# Mutating a minibinder against a Leptospira amidase domain protein

The target is an amidase domain-containing protein from Leptospira saintgironsiae.

Target sequence: MIMILNPNEINFVELTLTTRVPDHFIENNQVIDPVIAGKIELDRKYRQEFSTAIPRSNPCNYYNCHGLTFASRRTRVINSNEIQIILEDDSYKQIENIRNVMPGDIVVYYQEGDAQHSAIVINVDLTTVLTQVKVVSKWGEGSEFIHLINDCPYARDSDEIKYYRVHSVEHE

Starting minibinder: SEMTLREFLEYLLRAVEEGPIPPMAVVILVEVGVDKFLKSEGSEEEKERFREAAIEFAEMGEKGPSRKEIKARLERLLSQ

In silico complex, binder last:
């Protein structure tokens, strides 16, 4: 773990985060400062706006959506290019048919090819004409929420939602 | 159609054995599943064991769980 402390600037820590490829370090930062009042207010506003989403944590700066999905709640991964590196190096394969999605798969929300948000699938309801996918995701500096895949602020800003499953590396 | 606790744990174990499901995904699924199964039918002893297990999974999640640790814990729960 590499820590850089500067008392005159925003305090954050860069962790050593790699993919299955040892020389591929993933840029990340954990913000150790408290969540500012404006972000706490945004979290409260989201709880009112997305009333069917169920909060399951308090706001915190330690990790973001990708930090939940790919970094075990330890840090933030902001740069969308890093997400594509993770997906490729760690053998995430896209699931083309939504009816094949299972609990434990992941979701990435895209805007013009950039990963805007990510989530972990917890339930897939196949009993209706429209397959309903429920996920857990971290909303920035806000809370983790249980929500339907489109019942979150990031769905409005996204033009594509893709599902992935991680596989073992089988290069021989 | 409702999955029993044992069926749920068996599903998770298969997912770990047949594919390298991310360890954090297992932690999340257990945490979310605890709330569901604590509201379901079952003995108070079984519910307490599952609550204790969820705490252990959450602790693994905080420290960065490995696939091997997750598998071992699931196997122990299924042997009870």
């Amino acid at each position: 773990m590499i820590m850089i402390l500067n008392p005159n600037e925003i305090n954050f820590v860069e962790l050593t985060l790699t993919t299955r490829v040892p020389d591929h370090f993933i840029e990340n930062n954990q913000v150790i400062d408290p969540v500012i009042a404006g972000k706490i207010e945004l979290d409260r506003k989201y709880r009112q706006e997305f009333s069917t989403a169920i909060p399951r944590s308090n706001p915190c700066n330690y990790y973001n959506c990708h930090g939940l999905t790919f970094a075990s709640r330890r840090t933030r991964v902001i740069n969308s290019n890093e997400i594509q590196i993770i997906l490729e190096d760690d053998s995430y394969k896209q699931i083309e048919n939504i009816r094949n999605v299972m609990p434990g798969d992941i979701v990435v929300y895209y805007q013009e090819g950039d990963a805007q948000h990510s989530a972990i699938v917890i339930n897939v309801d196949l009993t209706t004409v429209l397959t309903q996918v429920k996920v857990v995701s971290k909303w920035g500096e806000g809370s983790e929420f249980i929500h339907l895949i489109n019942d979150c602020p990031y769905a409005r800003d996204s033009d594509e939602i893709k599902y992935y499953r991680v596989h073992s590396v089988e290069h021989e | 159609s409702e999955m029993t606790l044992r069926e749920f744990l068996e599903y998770l174990l298969r997912a770990v054995e047949e594919g390298p499901i991310p360890p954090m995904a297992v932690v999340i699924l257990v945490e979310v599943g605890v709330d569901k199964f604590l509201k379901s039918e079952g003995s108070e002893e079984e519910k307490e064991r599952f609550r204790e297990a969820a705490i252990e999974f959450a602790e693994m999640g905080e420290k960065g769980p490995s696939r091997k640790e997750i598998k071992a814990r699931l196997e122990r729960l299924l042997s009870q």

Every structure and binding effect here comes from computation, not from measurement.

## Helix 2, helix 3 and their loops

Carrying A25→L + V32→F + K63→R + P65→D, the first design is predicted to bind far more weakly than its parent, the best design so far and here the starting sequence. In the parent, A25 and V32 of helix 2 rest against target I120 and I122, while K63 in helix 3 and P65 in the next loop only graze target R74 and S72. The mutant cannot be placed reliably on the target. Crowding by the larger helix 2 side chains is plausible, but no single mutation can be blamed.

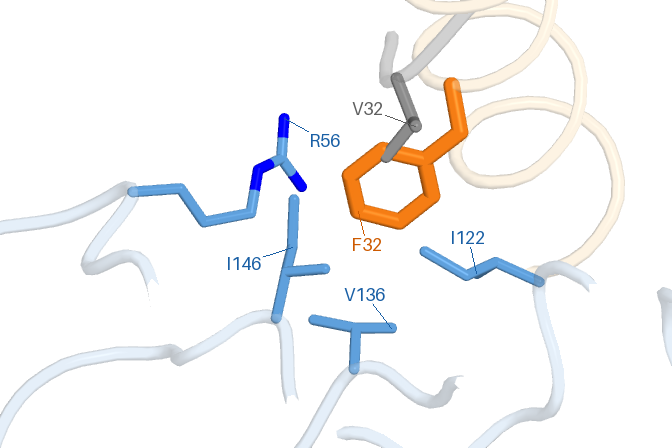
V32→F beside target R56, I122, V136 and I146, with the old side chain gray, the new one orange and target residues blue. Throughout, dashed lines are the polar contacts of just the one model drawn; the text goes by what most predictions agree on, which may be fewer bonds.

Should P65→Q be adopted, the target is expected to be held more weakly. The proline's faint touch on target S72 disappears, and glutamine finds no lasting partner. Proline restricts the backbone, so its value may lie in shaping this loop. P65 stays.

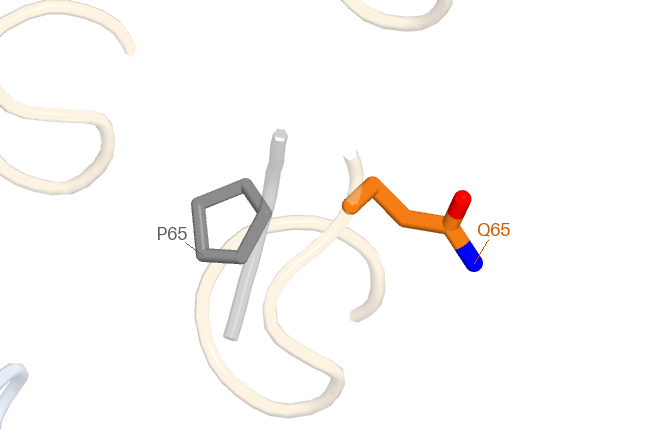
P65→Q, with the old binder laid onto the new pose and no target residue close enough to draw.

For M60→L, the prediction is binding about level with the parent. Neither side chain at this helix 3 position keeps contact with the target, which probably explains why trading one hydrophobic residue for another matters little. The mutation is not kept.

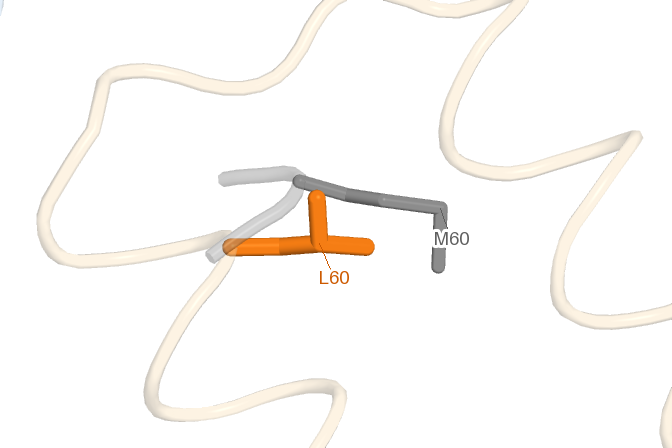
M60→L, with no target residue near enough to show.

With I21→Y + P22→V + A25→V + G61→T, the binder forms a weaker modelled interaction than the parent. In the loop before helix 2, Y21 turns a light touch into packing on target G104 and a hydrogen bond to the backbone of target P103, while V22 only brushes target V166. V25 meets target G104 where alanine met I120, and T61 skims target S72 and R73.

Elsewhere, binder D35 gains a salt bridge to target R56, binder I28 trades target V136 for I120, and binder M24 loses target R73. New contacts evidently do not guarantee a better design, and all four mutations are dropped with their separate effects unknown.

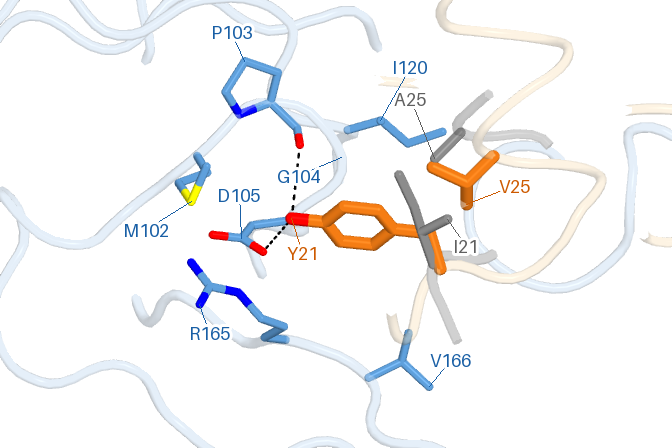
I21→Y and A25→V near target P103, G104, I120 and V166.

If L29→V is adopted, the predicted hold on the target tightens. Valine packs against target P103 and I122 from helix 2, just as leucine does. The differences lie around it: binder M3, F8 and I21 gain packing on target M102, P103 and V166, respectively, although binder Y11 loses its hydrogen bond to the target P103 backbone. In this setting, the shorter side chain may let its neighbors settle closer. This design becomes the parent.

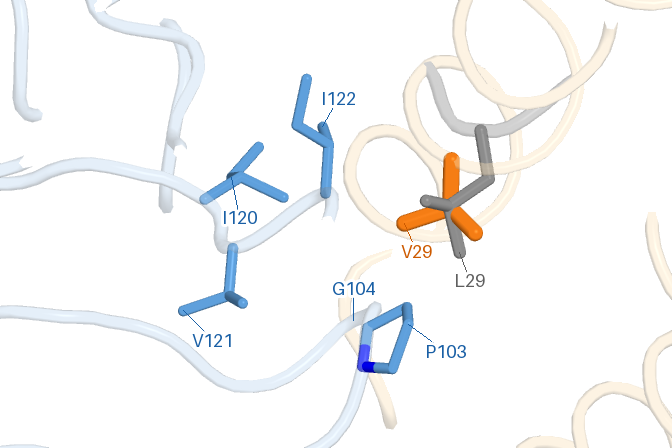
L29→V facing target P103, G104, I120, V121 and I122.

## Helix 1, helix 3 and the loop before helix 2

The computed verdict on Y11→R is essentially unchanged binding. In this parent, the helix 1 tyrosine simply lies against target M102, and arginine does the same, presumably through its long carbon stem. Binder P20 and P65 pick up contacts with target D90 and S72, while binder M3 and V32 lose target M102 and I146. These shifts may cancel out, and Y11 stays.

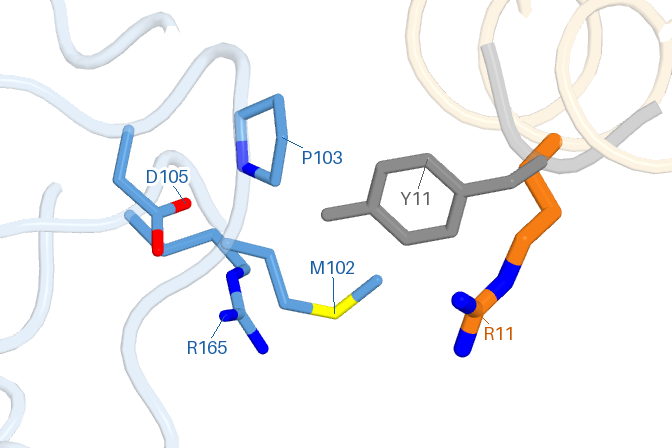
Y11→R beside target M102, P103, D105 and R165.

Carrying G61→Y, the binder is predicted to engage the target far more weakly than the parent does. The backbone of G61 in helix 3 forms a hydrogen bond to target R73, and tyrosine replaces that bond with packing on the same residue. Binder M24 also loses target L68, though binder P20 gains target D90. A bulky ring probably prevents the close backbone approach that glycine allows, so the parent stands.

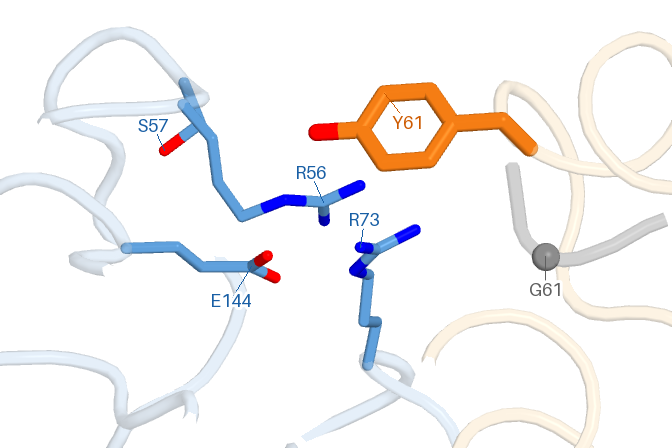
G61→Y among target R56, S57, R73 and E144.

Should the loop take G19→A, the target is expected to be held about as tightly as before. Glycine only grazes target S168, whereas alanine packs against target V166 and H167. Meanwhile binder M24 comes away from target L68, which may offset the gain. The mutation is left behind.

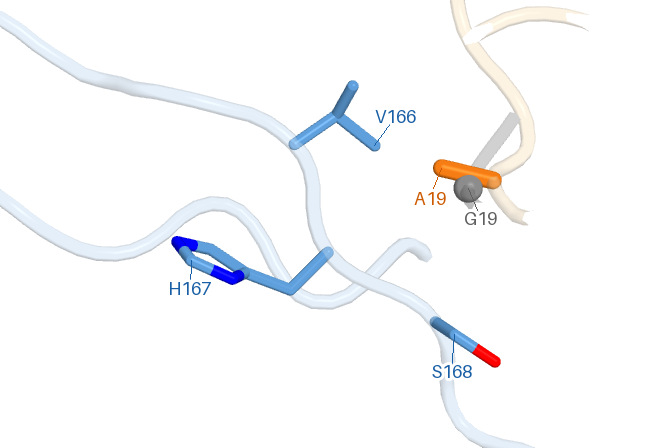
G19→A next to target V166, H167 and S168.

For the neighboring mutation P20→T, the prediction is improved binding. Proline sits against target R20 and V166, while threonine lies on target R165. Binder Y11 regains its hydrogen bond to the target P103 backbone and packs on that proline too. Binder I21 moves from target V166 to G104, and binder M3 releases target M102. Removing proline's constraint may let the loop and helix 1 seat better. T20 joins V29 in the new parent.

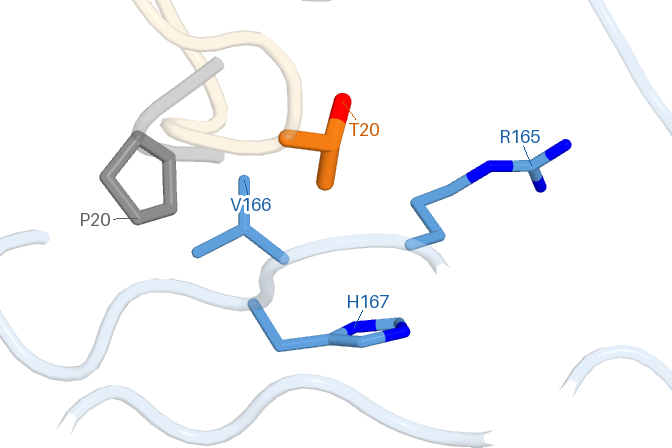
P20→T near target R165, V166 and H167, with the old binder laid onto the new pose.

## The contact faces of helices 1 and 2

With I28→L, the binder's modelled interaction roughly matches the parent's. Both isomers reach from helix 2 to target L68 and V136, and leucine adds target I120. This hydrophobic patch seems to accept either shape, and I28 is retained.

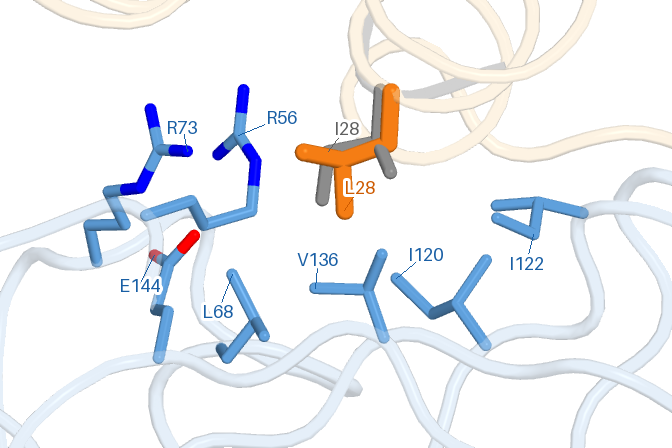
I28→L with target L68, R73, I120, I122 and V136.

If Y11→R is made in the present parent, the target is predicted to be held more weakly. Here tyrosine packs on target M102 and P103 and hydrogen-bonds to the P103 backbone, while arginine scarcely reaches M102. Binder F8 also loses target P103, although binder I28 gains target I120. The same mutation was neutral earlier, likely because tyrosine then had less to lose. It is again discarded.

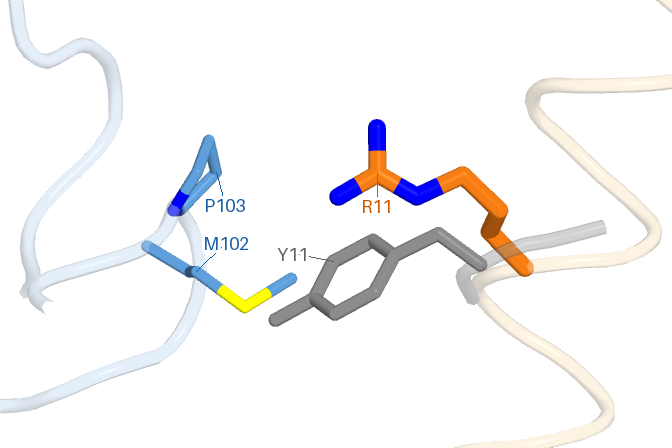
Y11→R opposite target M102 and P103.

For Y11→T, the computed result is weakened binding relative to the parent. Threonine keeps only a faint contact with target M102, and both this position and binder F8 lose their hold on target P103. Threonine has a hydroxyl too, but it probably lacks the reach and broad packing surface of the tyrosine ring. Y11 remains.

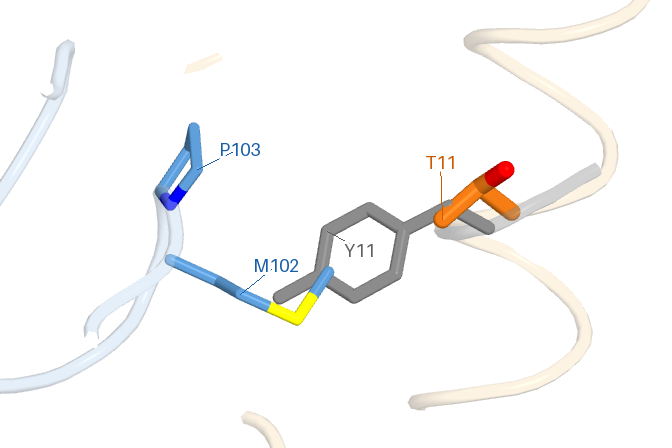
Y11→T opposite target M102 and P103.

Carrying M24→E, the binder forms a stronger predicted interaction than the parent. Methionine in helix 2 lies against target L68, S72 and R73, while glutamate lies along target F70, A71 and S72. A negative charge plausibly suits this stretch, which continues into target R73 and R74.

Binder I28 also exchanges target V136 for R73 and I120. The gain comes despite binder A25 and V29 losing their packing on target G104 and P103, and despite binder E2 approaching the similarly charged target D125. E24 is carried forward in the new parent.

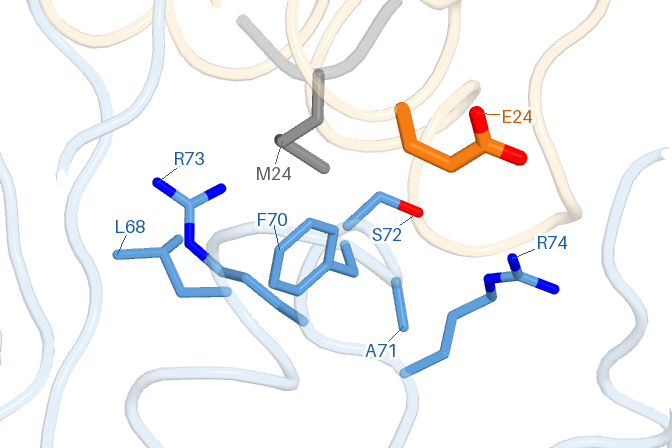
M24→E alongside target L68, F70, A71, S72, R73 and R74.

## Around the target's arginines and C-terminal loop

Should G64→D be adopted, the modelled grip on the target becomes far weaker. Both residues at this loop position merely brush target R74, so the added acid earns no salt bridge. Binder E24 loses target F70 and A71, although the unfavorable pairing of binder E2 with target D125 also goes. The loop may need a backbone shape that glycine adopts easily and aspartate does not. G64 stays.

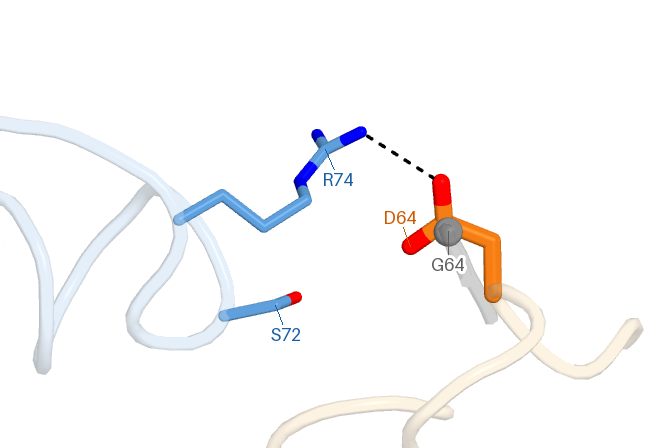
G64→D near target S72 and R74.

The prediction for A58→G is binding on a par with the parent. Either residue in helix 3 makes only glancing contact with target R73. Binder T20 loses target R165 and binder E31 loses its salt bridge to target R56, and the contacts do not explain why this costs so little. Alanine is kept.

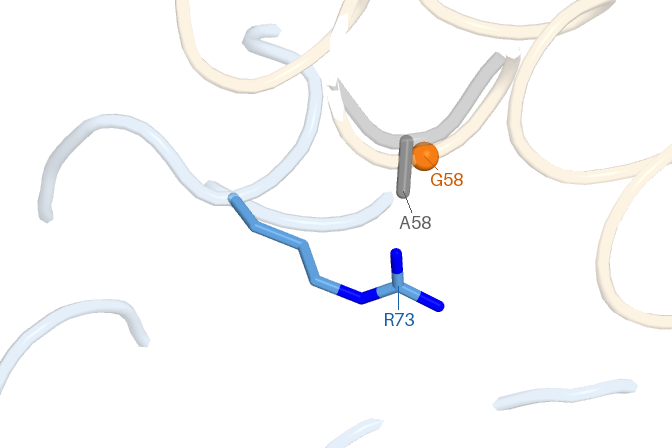
A58→G beside target R73.

With V29→L + G33→A + R67→W + R76→K, the binder is predicted to bind more strongly than the parent. V29 by now only skims the target, and the restored leucine packs against target I120 and I122. In helix 4, R67 has no stable partner, whereas tryptophan lays its broad ring against target S168 and H171. Binder positions 33 and 76 make no lasting contact before or after.

Binder G19 gains a backbone-to-backbone hydrogen bond with target S168, and binder E2 moves clear of target D125. Binder V32 loses target I146, and binder K36 loses a hydrogen bond to target N123. L29 and W67 are plausible contributors, but neither is tested alone here. All four mutations pass into the parent.

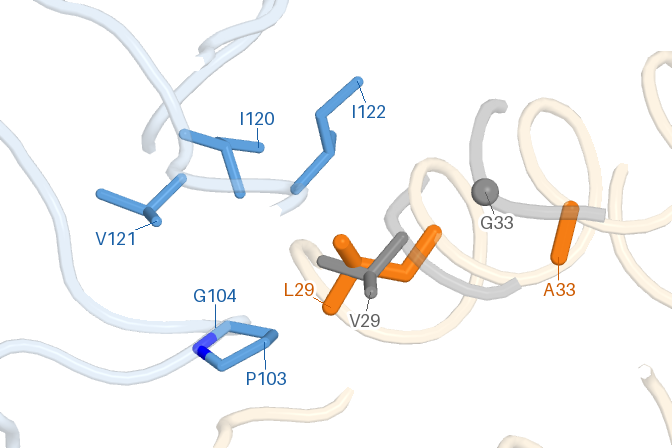
V29→L and G33→A with target P103, G104, I120, V121 and I122.

If G19→A is added to this parent, the target is expected to be held about equally tightly. Alanine packs on target S168 in place of glycine's backbone hydrogen bond, and binder W67 loses its contact with that serine. This looks like an even trade, and glycine stays.

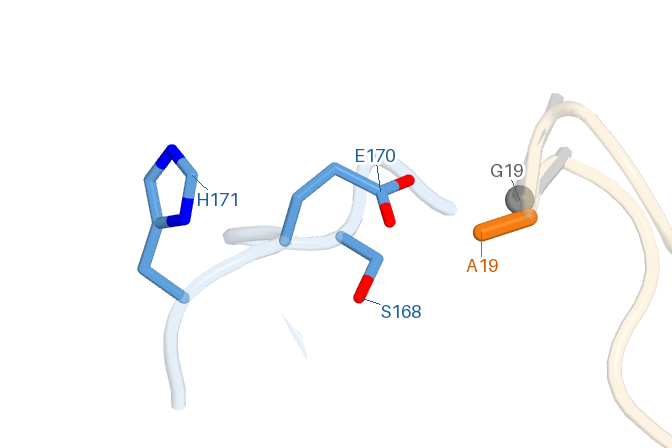
G19→A near target S168, E170 and H171.

## The whole interface

The best design carries P20→T + M24→E + G33→A + R67→W + R76→K, with position 29 back at its original leucine. It is predicted to bind far more strongly than the starting minibinder, and its interface is modelled with confidence.

Final sequence: SEMTLREFLEYLLRAVEEGTIPPEAVVILVEVAVDKFLKSEGSEEEKERFREAAIEFAEMGEKGPSWKEIKARLEKLLSQ

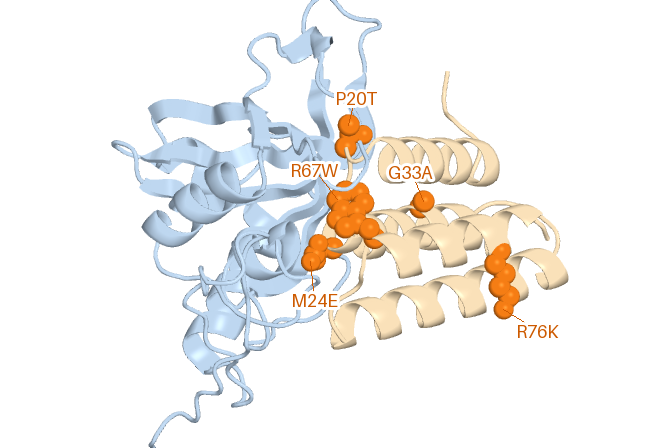
The final complex, with the target pale blue, the binder pale orange and side chains that differ from the start as orange spheres.

The predictions favor a hydrophobic face on helix 2, with binder I28, L29 and V32 covering target L68, I120, I122 and V136. Medium-sized aliphatic side chains suit it: leucine can stand in at 28, and the choice between valine and leucine at 29 may depend on the surrounding sequence. Acidic residues flank this face and pair with the target's arginines. In the final model, binder E24 forms a salt bridge with target R74, binder E31 with target R56 and R73, and binder D35 with target R56.

Around that core, the models prefer tyrosine at binder position 11, which bonds to the backbone of target P103 and packs there alongside binder F8. They favor threonine over proline at 20, within a loop whose residues 19 to 22 meet target S168, R165, G104 and V166. Tryptophan at binder position 67 extends the interface to target H171, though its support comes only from a combined design.

The predictions argue against arginine or threonine at binder position 11 once tyrosine is engaged with target P103, and against a bulky ring at 61, aspartate at 64 or glutamine at 65. Enlarging positions 25 and 32 is also suspect, although it is only tried alongside other mutations. Near target S72 to R74, they favor keeping the binder's G61, G64 and P65, where backbone shape appears to matter more than added side-chain contact.